# A nanobody against a DUF3343 protein from Oceanirhabdus

A tyrosine on a helix, flanked by a leucine, a lysine and a nearby β-strand, marks the site where this nanobody meets its target, a DUF3343 domain-containing protein from Oceanirhabdus. Every structure and binding outcome here is computed, and none is measured.

Target sequence: MINEVEYIVILASNNYASLLYKKLLGRKCKITFISAPRSIARSCKKAIKFYKRDLNIVKQEIKNNKLKSKGIYKIEIKNKKINYVLVG

Starting nanobody (VHH): EVQLVESGGGLVQAGGSLRLFCAASGFTLSGAIVAWLRQAPGKRREWVALIFSDGSIDYADSVKDRFTISRDNAKNTVSLQMNSLKPEDTAIYFCARDFGGGRILWGQGTQVTVSS

Predicted starting complex, target first:
Amino acid sequence: MINEVEYIVILASNNYASLLYKKLLGRKCKITFISAPRSIARSCKKAIKFYKRDLNIVKQEIKNNKLKSKGIYKIEIKNKKINYVLVG
Amino acid sequence: EVQLVESGGGLVQAGGSLRLFCAASGFTLSGAIVAWLRQAPGKRREWVALIFSDGSIDYADSVKDRFTISRDNAKNTVSLQMNSLKPEDTAIYFCARDFGGGRILWGQGTQVTVSS
């Protein structure tokens, strides 16, 4: 059962995002390769959406592959609006 | 019923070639992110080749210039041509298709064994 709490990670480049995606596929994480929300990144940025259960794996792969993160955001729904909360 | 089925694995001598196929039923591979990964004995599953939805292709450094990923939309398949095979290519090869929303469908895998 997947925890419904969702996160987005934004990397310094789209190449970093693509590499992280490929590494997380190897870890069998439940991930989605998306365009980053405009509220937290400039247009044309790619990001990876994932669930809380994979948060530590995502951090581990960023560290192990020396990827430069621009931020990890928790997705919250407050008053039927989506908020992105920087958590790392 | 949706599934991915890998085929084309087998035993081959070093320097030889194999062609793996990934066939989809219940959905299309057209425009999808589709990947080949492999898992060698005692090792973590690792990506090998990937076609993105825009058609761009990436290969792992260890297989670059030896492996070719191709998509055949008419046959609803993705294939992996593997040339100049080495013993370290021995692994179970898996096909994966990204449906979005955290849903990634995996095939059962096909064994490739490269003897020296």

Numbering runs sequentially along each chain, without an antibody scheme. At the start, binder I33, L50 and D98 surround that tyrosine, target Y21. Each mutant is compared with the parent sequence, the best design so far, which changes only where stated.

## CDR3 and its neighbouring loops

Does D98G/G102Y, in CDR3, make the binder stick better?

Result: No, predicted binding is worse. In the parent sequence, D98 hydrogen-bonds to target Y21, and the G102 backbone to target T32. Glycine removes the carboxylate and tyrosine adds bulk, but the mutant cannot be placed reliably, and either could be responsible.

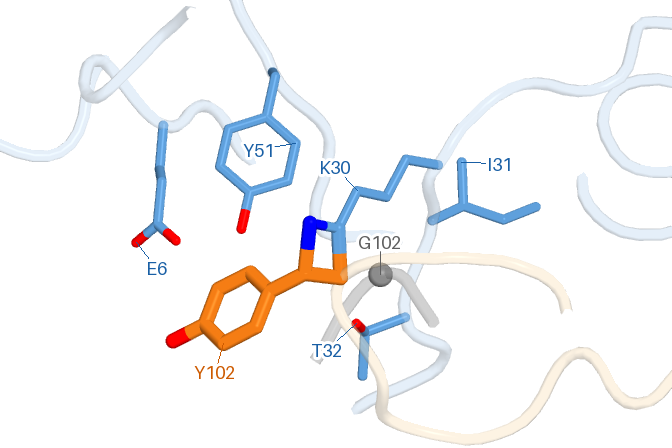
G102Y near target E6, T32 and Y51, with the old side chain gray, the new one orange and target residues blue. Each close-up shows one of several predicted models, with close polar atoms joined by dashes; a bond that most other predictions lack is treated as absent in the text.

What does F52W/G101N do to target engagement?

Result: Much stronger engagement is predicted, and both mutations enter the parent sequence. In CDR2, the larger tryptophan keeps phenylalanine's contacts with target K22 and F33 and also reaches S18 and Y21. Binder N101 retains a backbone hydrogen bond to target T32 and adds one to Y51. Neither mutation can be credited alone.

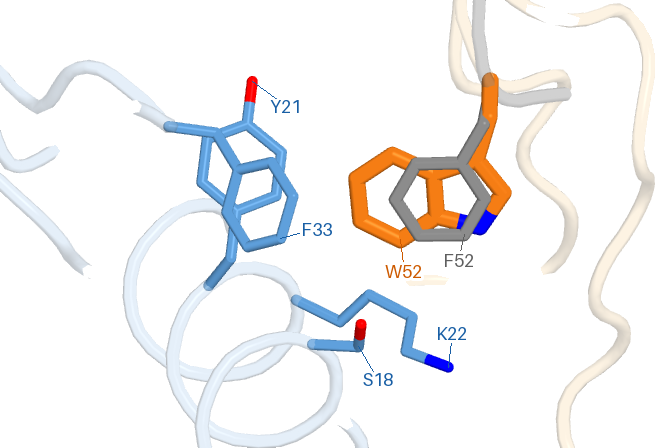
F52W beside target S18, Y21, K22 and F33.

Should I expect I33T/G102E to leave binding intact, or change it?

Result: Expect a large change for the worse. In CDR1, threonine only grazes target Y21, where isoleucine packs. Binder E102 gains contacts along target K30 to T32 and a salt bridge to K49, but approaches the like-charged E6. The pose shifts, and binder W52 loses target K22. Lost packing or repulsion may outweigh the gains.

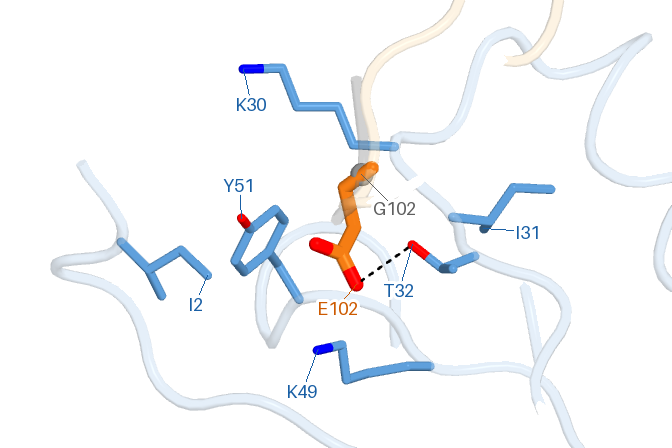
G102E among target K30, I31, T32, K49 and Y51.

Does D98E give the binder a better hold?

Result: Yes, predicted binding improves, and E98 is carried forward. The longer acid keeps the hydrogen bond to target Y21, lies against T32 and bonds to the F33 backbone. Binder G102 also gains a backbone-to-backbone hydrogen bond with target I31, suggesting a closer fit to the strand.

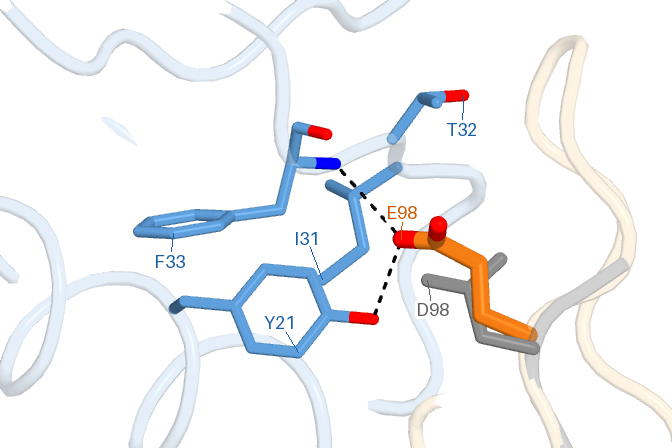
D98E with target Y21, I31, T32 and F33.

## Around the target helix

How does I33Q/I104L affect engagement?

Result: Predicted engagement is much weaker, with no dependable pose. In the parent sequence, I33 rests on target Y21 and F33, and binder I104 on target L25. Glutamine brings a polar amide to an aromatic patch, while leucine alters the branching. Either might spoil the fit.

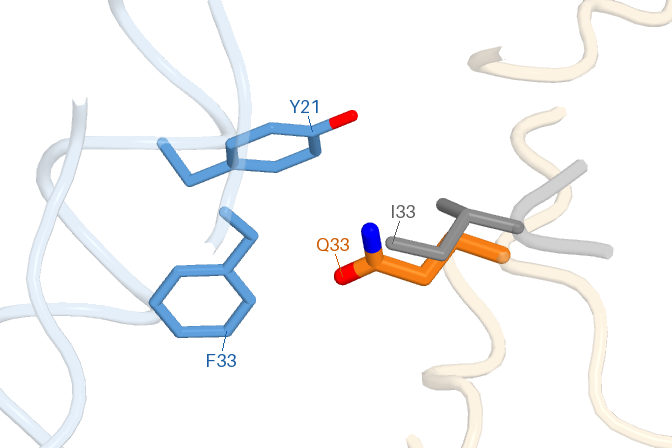
I33Q beside target Y21 and F33.

Would L50I/W52F preserve binding or alter it?

Result: Predicted binding stays about the same, and the parent sequence is kept. Isoleucine covers target Y21 and K22 as leucine does. Phenylalanine holds target S18 and F33 but loses Y21 and K22, and binder G102 loses its bond to target I31. A smaller ring seems adequate here, so tryptophan alone may not explain the F52W/G101N gain.

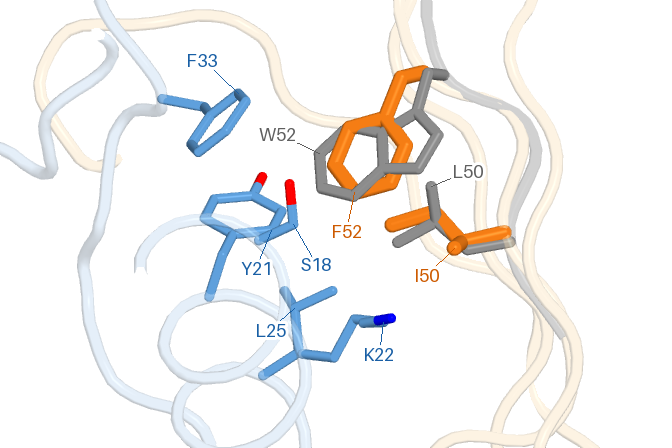
L50I/W52F with target S18, Y21, K22, L25 and F33.

Does I104A help the binder stick?

Result: No, predicted binding is far worse, and no reliable complex emerges. Isoleucine at this CDR3 position leans on target L25. Alanine is probably too short to maintain that hydrophobic contact.

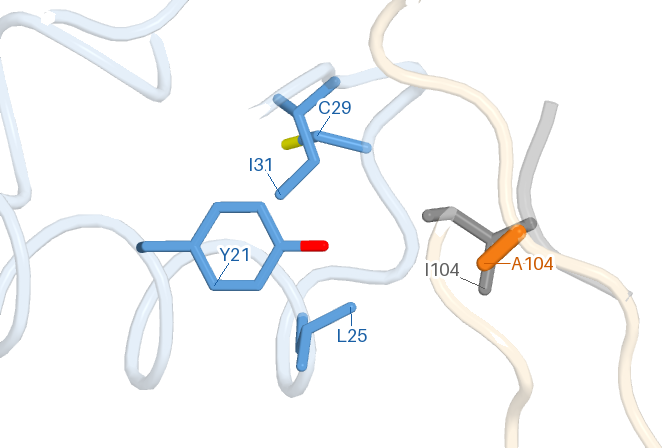
I104A laid onto the parent pose, near target Y21, L25, C29 and I31.

## The target strand and aromatic patch

What is the consequence of G102R for engagement?

Result: Much weaker engagement is predicted. Glycine's backbone bonds to target I31 and T32, whereas the mutant has no trustworthy placement. A long, positive side chain may be unwelcome near target K30 and K49.

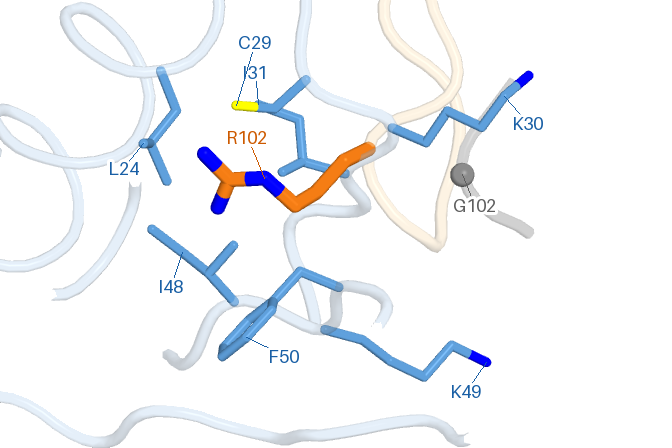
G102R laid onto the parent pose, near target K30, I31, K49 and F50.

Should I expect I33G to change binding?

Result: Yes, expect it to be far worse. Glycine removes the side chain that meets target Y21 and F33, and the pose becomes uncertain. This single mutation suggests that the packing matters, although added backbone flexibility could contribute.

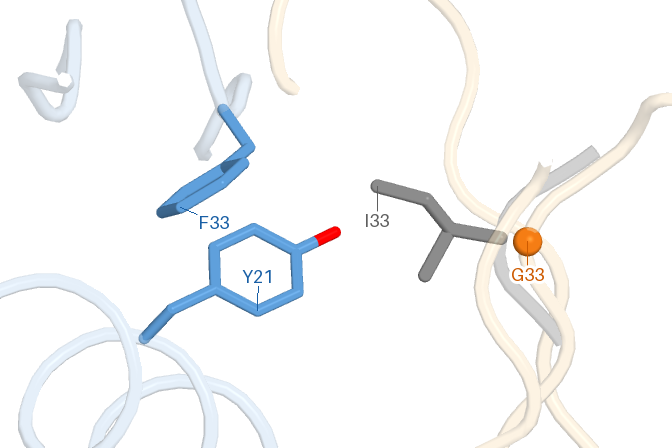
I33G laid onto the parent pose, beside target Y21 and F33.

Does E98D/G102L make the binder stick better?

Result: Yes, modelled binding improves, and this becomes the parent sequence. Leucine keeps the backbone bond to target T32 and nestles among E6, I31, K49, F50 and Y51. The restored aspartate keeps glutamate's contacts and also packs against target Y21. Binder I104 reaches target I31, although CDR3's hydrogen bonds to target I31 and Y51 disappear. Leucine plausibly helps by burying surface without adding charge, but it is not tested alone.

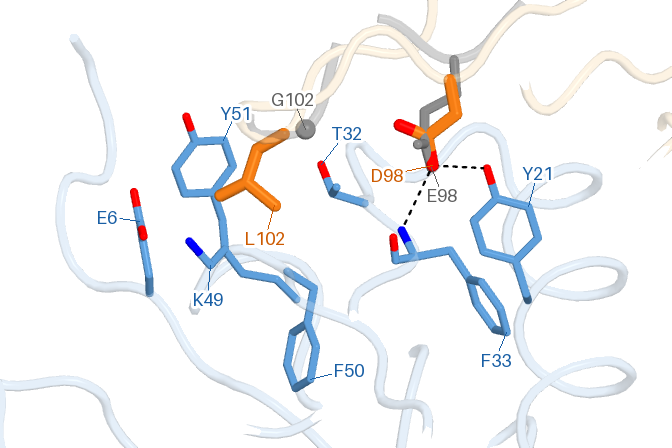
E98D/G102L with target E6, Y21, T32, F33, K49, F50 and Y51.

What happens to engagement with D58S/L102E?

Result: It is predicted to weaken greatly, leaving no credible pose. Serine cannot replace the salt bridge from binder D58, in CDR2, to target K22. Glutamate puts a charge where leucine packs, close to target E6. Their separate costs are unknown.

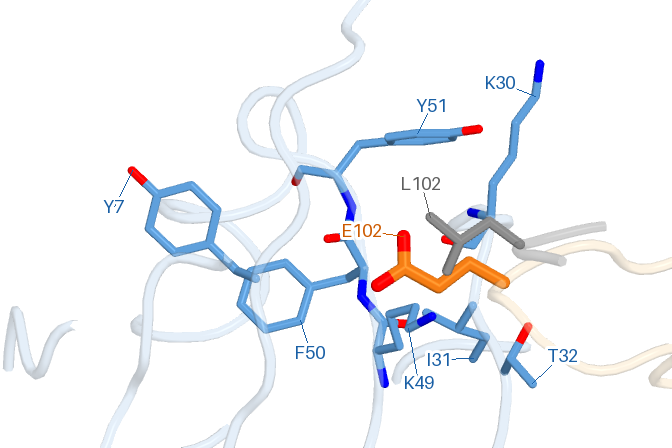
L102E laid onto the parent pose, near target I31, K49, F50 and Y51.

Will L102I/R103Y leave binding intact?

Result: No, it is predicted to worsen. Binder R103 only brushes target I31 and T32, while tyrosine hydrogen-bonds to target E6 and packs against K30, I31, T32, K49 and Y51. However, binder I102 keeps only the backbone bond to target T32, and binder I104 leaves target L25. The new contacts apparently fail to repay the lost packing.

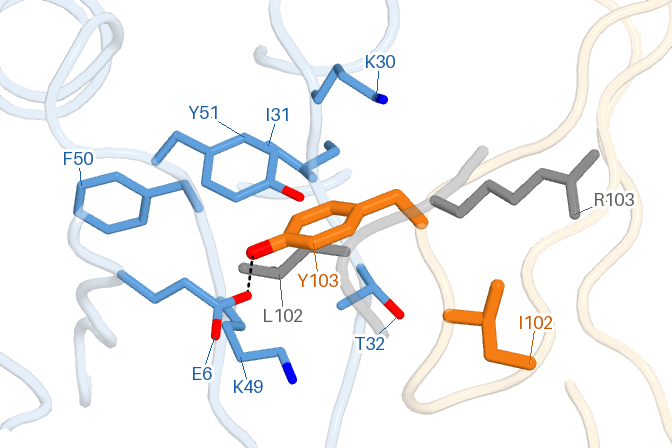
L102I/R103Y near target E6, I31, K49 and Y51, with the old binder laid onto the new pose.

Does D98Y/L102P improve the binder's grip?

Result: No, computed binding is far worse, and the mutant's position is unresolved. Tyrosine replaces a compact acid bonded to target Y21 and the F33 backbone. Proline lacks a backbone NH and constrains the loop where leucine bonds to target T32. Either could disrupt CDR3's fit along the strand.

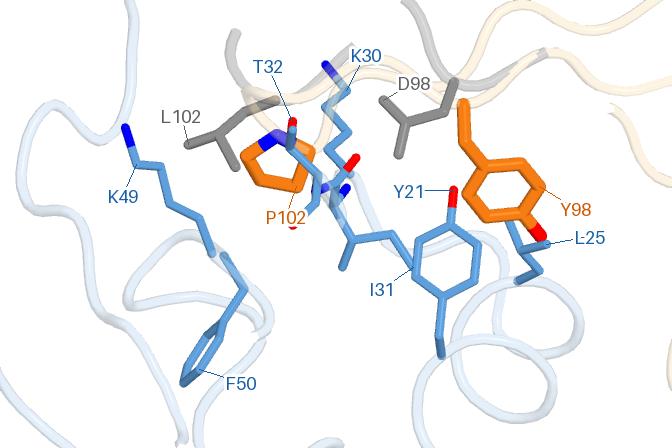
D98Y/L102P laid onto the parent pose, near target Y21, I31, T32 and K49.

## The contacts around target Y21 and F33

How does engagement respond to W52M/I104V?

Result: It is much weaker in the prediction. Methionine touches target F33 but gives up tryptophan's contacts with S18 and Y21. Valine still meets target L25 and I31, so the missing ring is the likelier cause, though this pair cannot establish it.

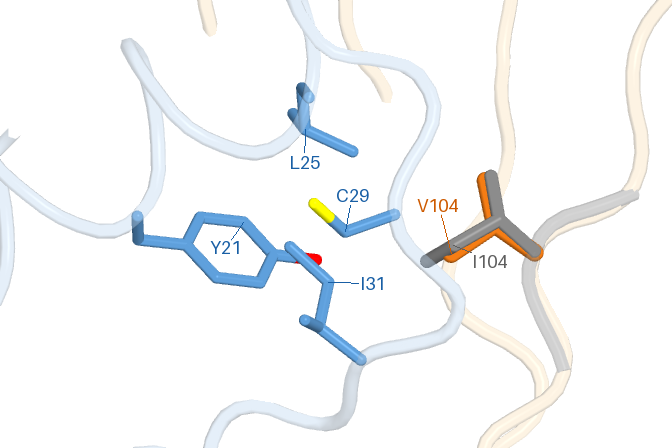
I104V with target Y21, L25, C29 and I31.

Should I expect I33T/R103D to preserve binding or shift it?

Result: Expect a shift for the worse. Threonine scarcely reaches target Y21 and loses F33, while aspartate trades arginine's glancing contacts for nothing lasting. Binder D98 also loses its packing on target Y21 and T32 and its bond to the F33 backbone, so the disturbance seems to spread.

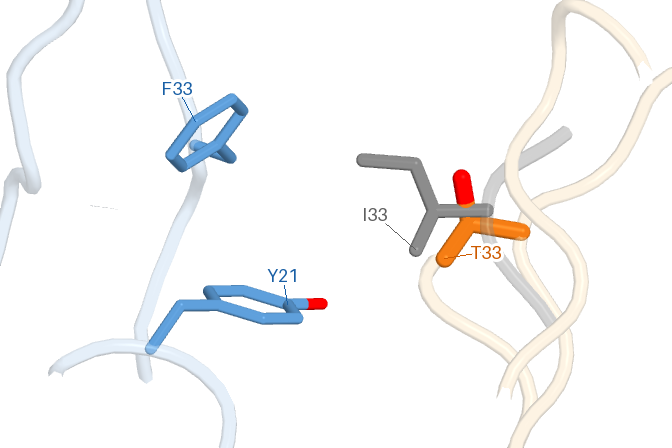
I33T beside target Y21 and F33.

Does W52T make the binder hold more tightly?

Result: No, predicted binding is far worse. Tryptophan spans target S18, Y21 and F33, whereas threonine makes no persistent contact, probably because it is too small. Extra packing between binder D58 and target K22 does not compensate.

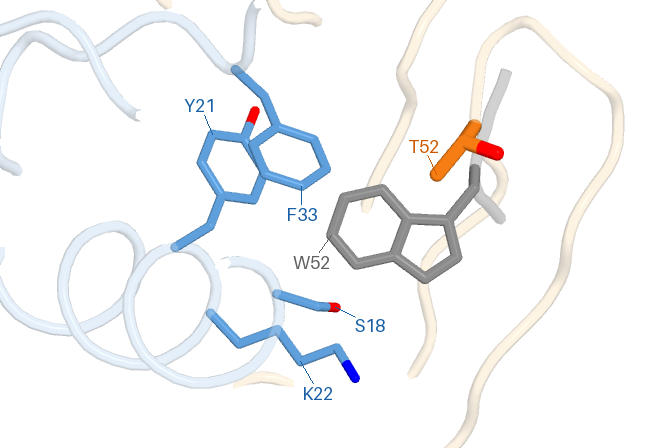
W52T with target S18, Y21, K22 and F33.

What does W52D mean for engagement?

Result: Far weaker engagement is expected, with no convincing pose. Aspartate probably cannot cover target S18, Y21 and F33 as tryptophan does, and burying its charge would be costly even with target K22 nearby.

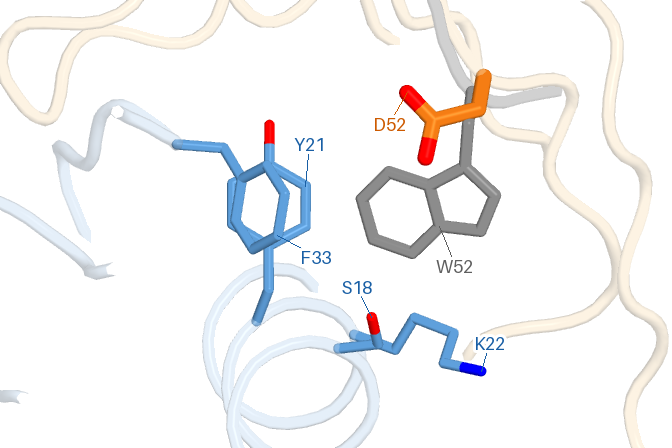
W52D laid onto the parent pose, near target S18, Y21, K22 and F33.

## The whole interface

The best design carries F52W/G101N/G102L, with position 98 back at aspartate. It is predicted to bind far better than the start, through a confidently modelled interface.

Final sequence: EVQLVESGGGLVQAGGSLRLFCAASGFTLSGAIVAWLRQAPGKRREWVALIWSDGSIDYADSVKDRFTISRDNAKNTVSLQMNSLKPEDTAIYFCARDFGNLRILWGQGTQVTVSS

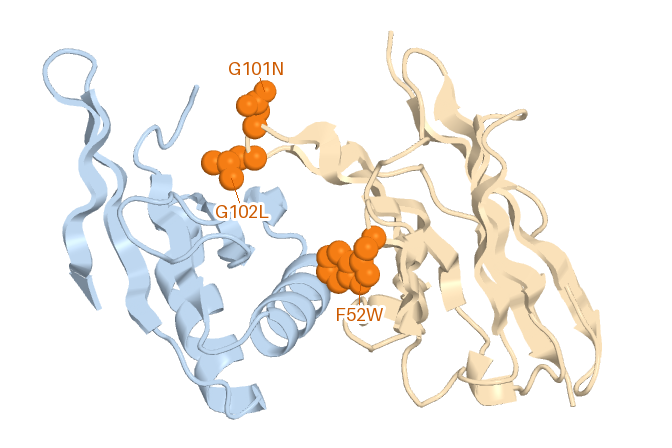
The final complex, with the target pale blue, the binder pale orange and side chains that differ from the start as orange spheres.

What does this target want from a binder?

The predictions favor hydrophobic cover over target Y21 and F33, supplied by isoleucine at binder position 33, an aliphatic residue at 50 and an aromatic ring at 52. In CDR3, they favor either acid at 98 to bond with target Y21, leucine at 102 with its backbone bonded to target T32, and isoleucine at 104 against target L25. Binder N101 and the D58 salt bridge to target K22 are worth retaining, although neither is tested alone.

The predictions disfavor small or polar residues at binder positions 33 and 52, alanine at 104, and either charge at 102. They also caution against gaining new contacts at the expense of existing hydrophobic packing.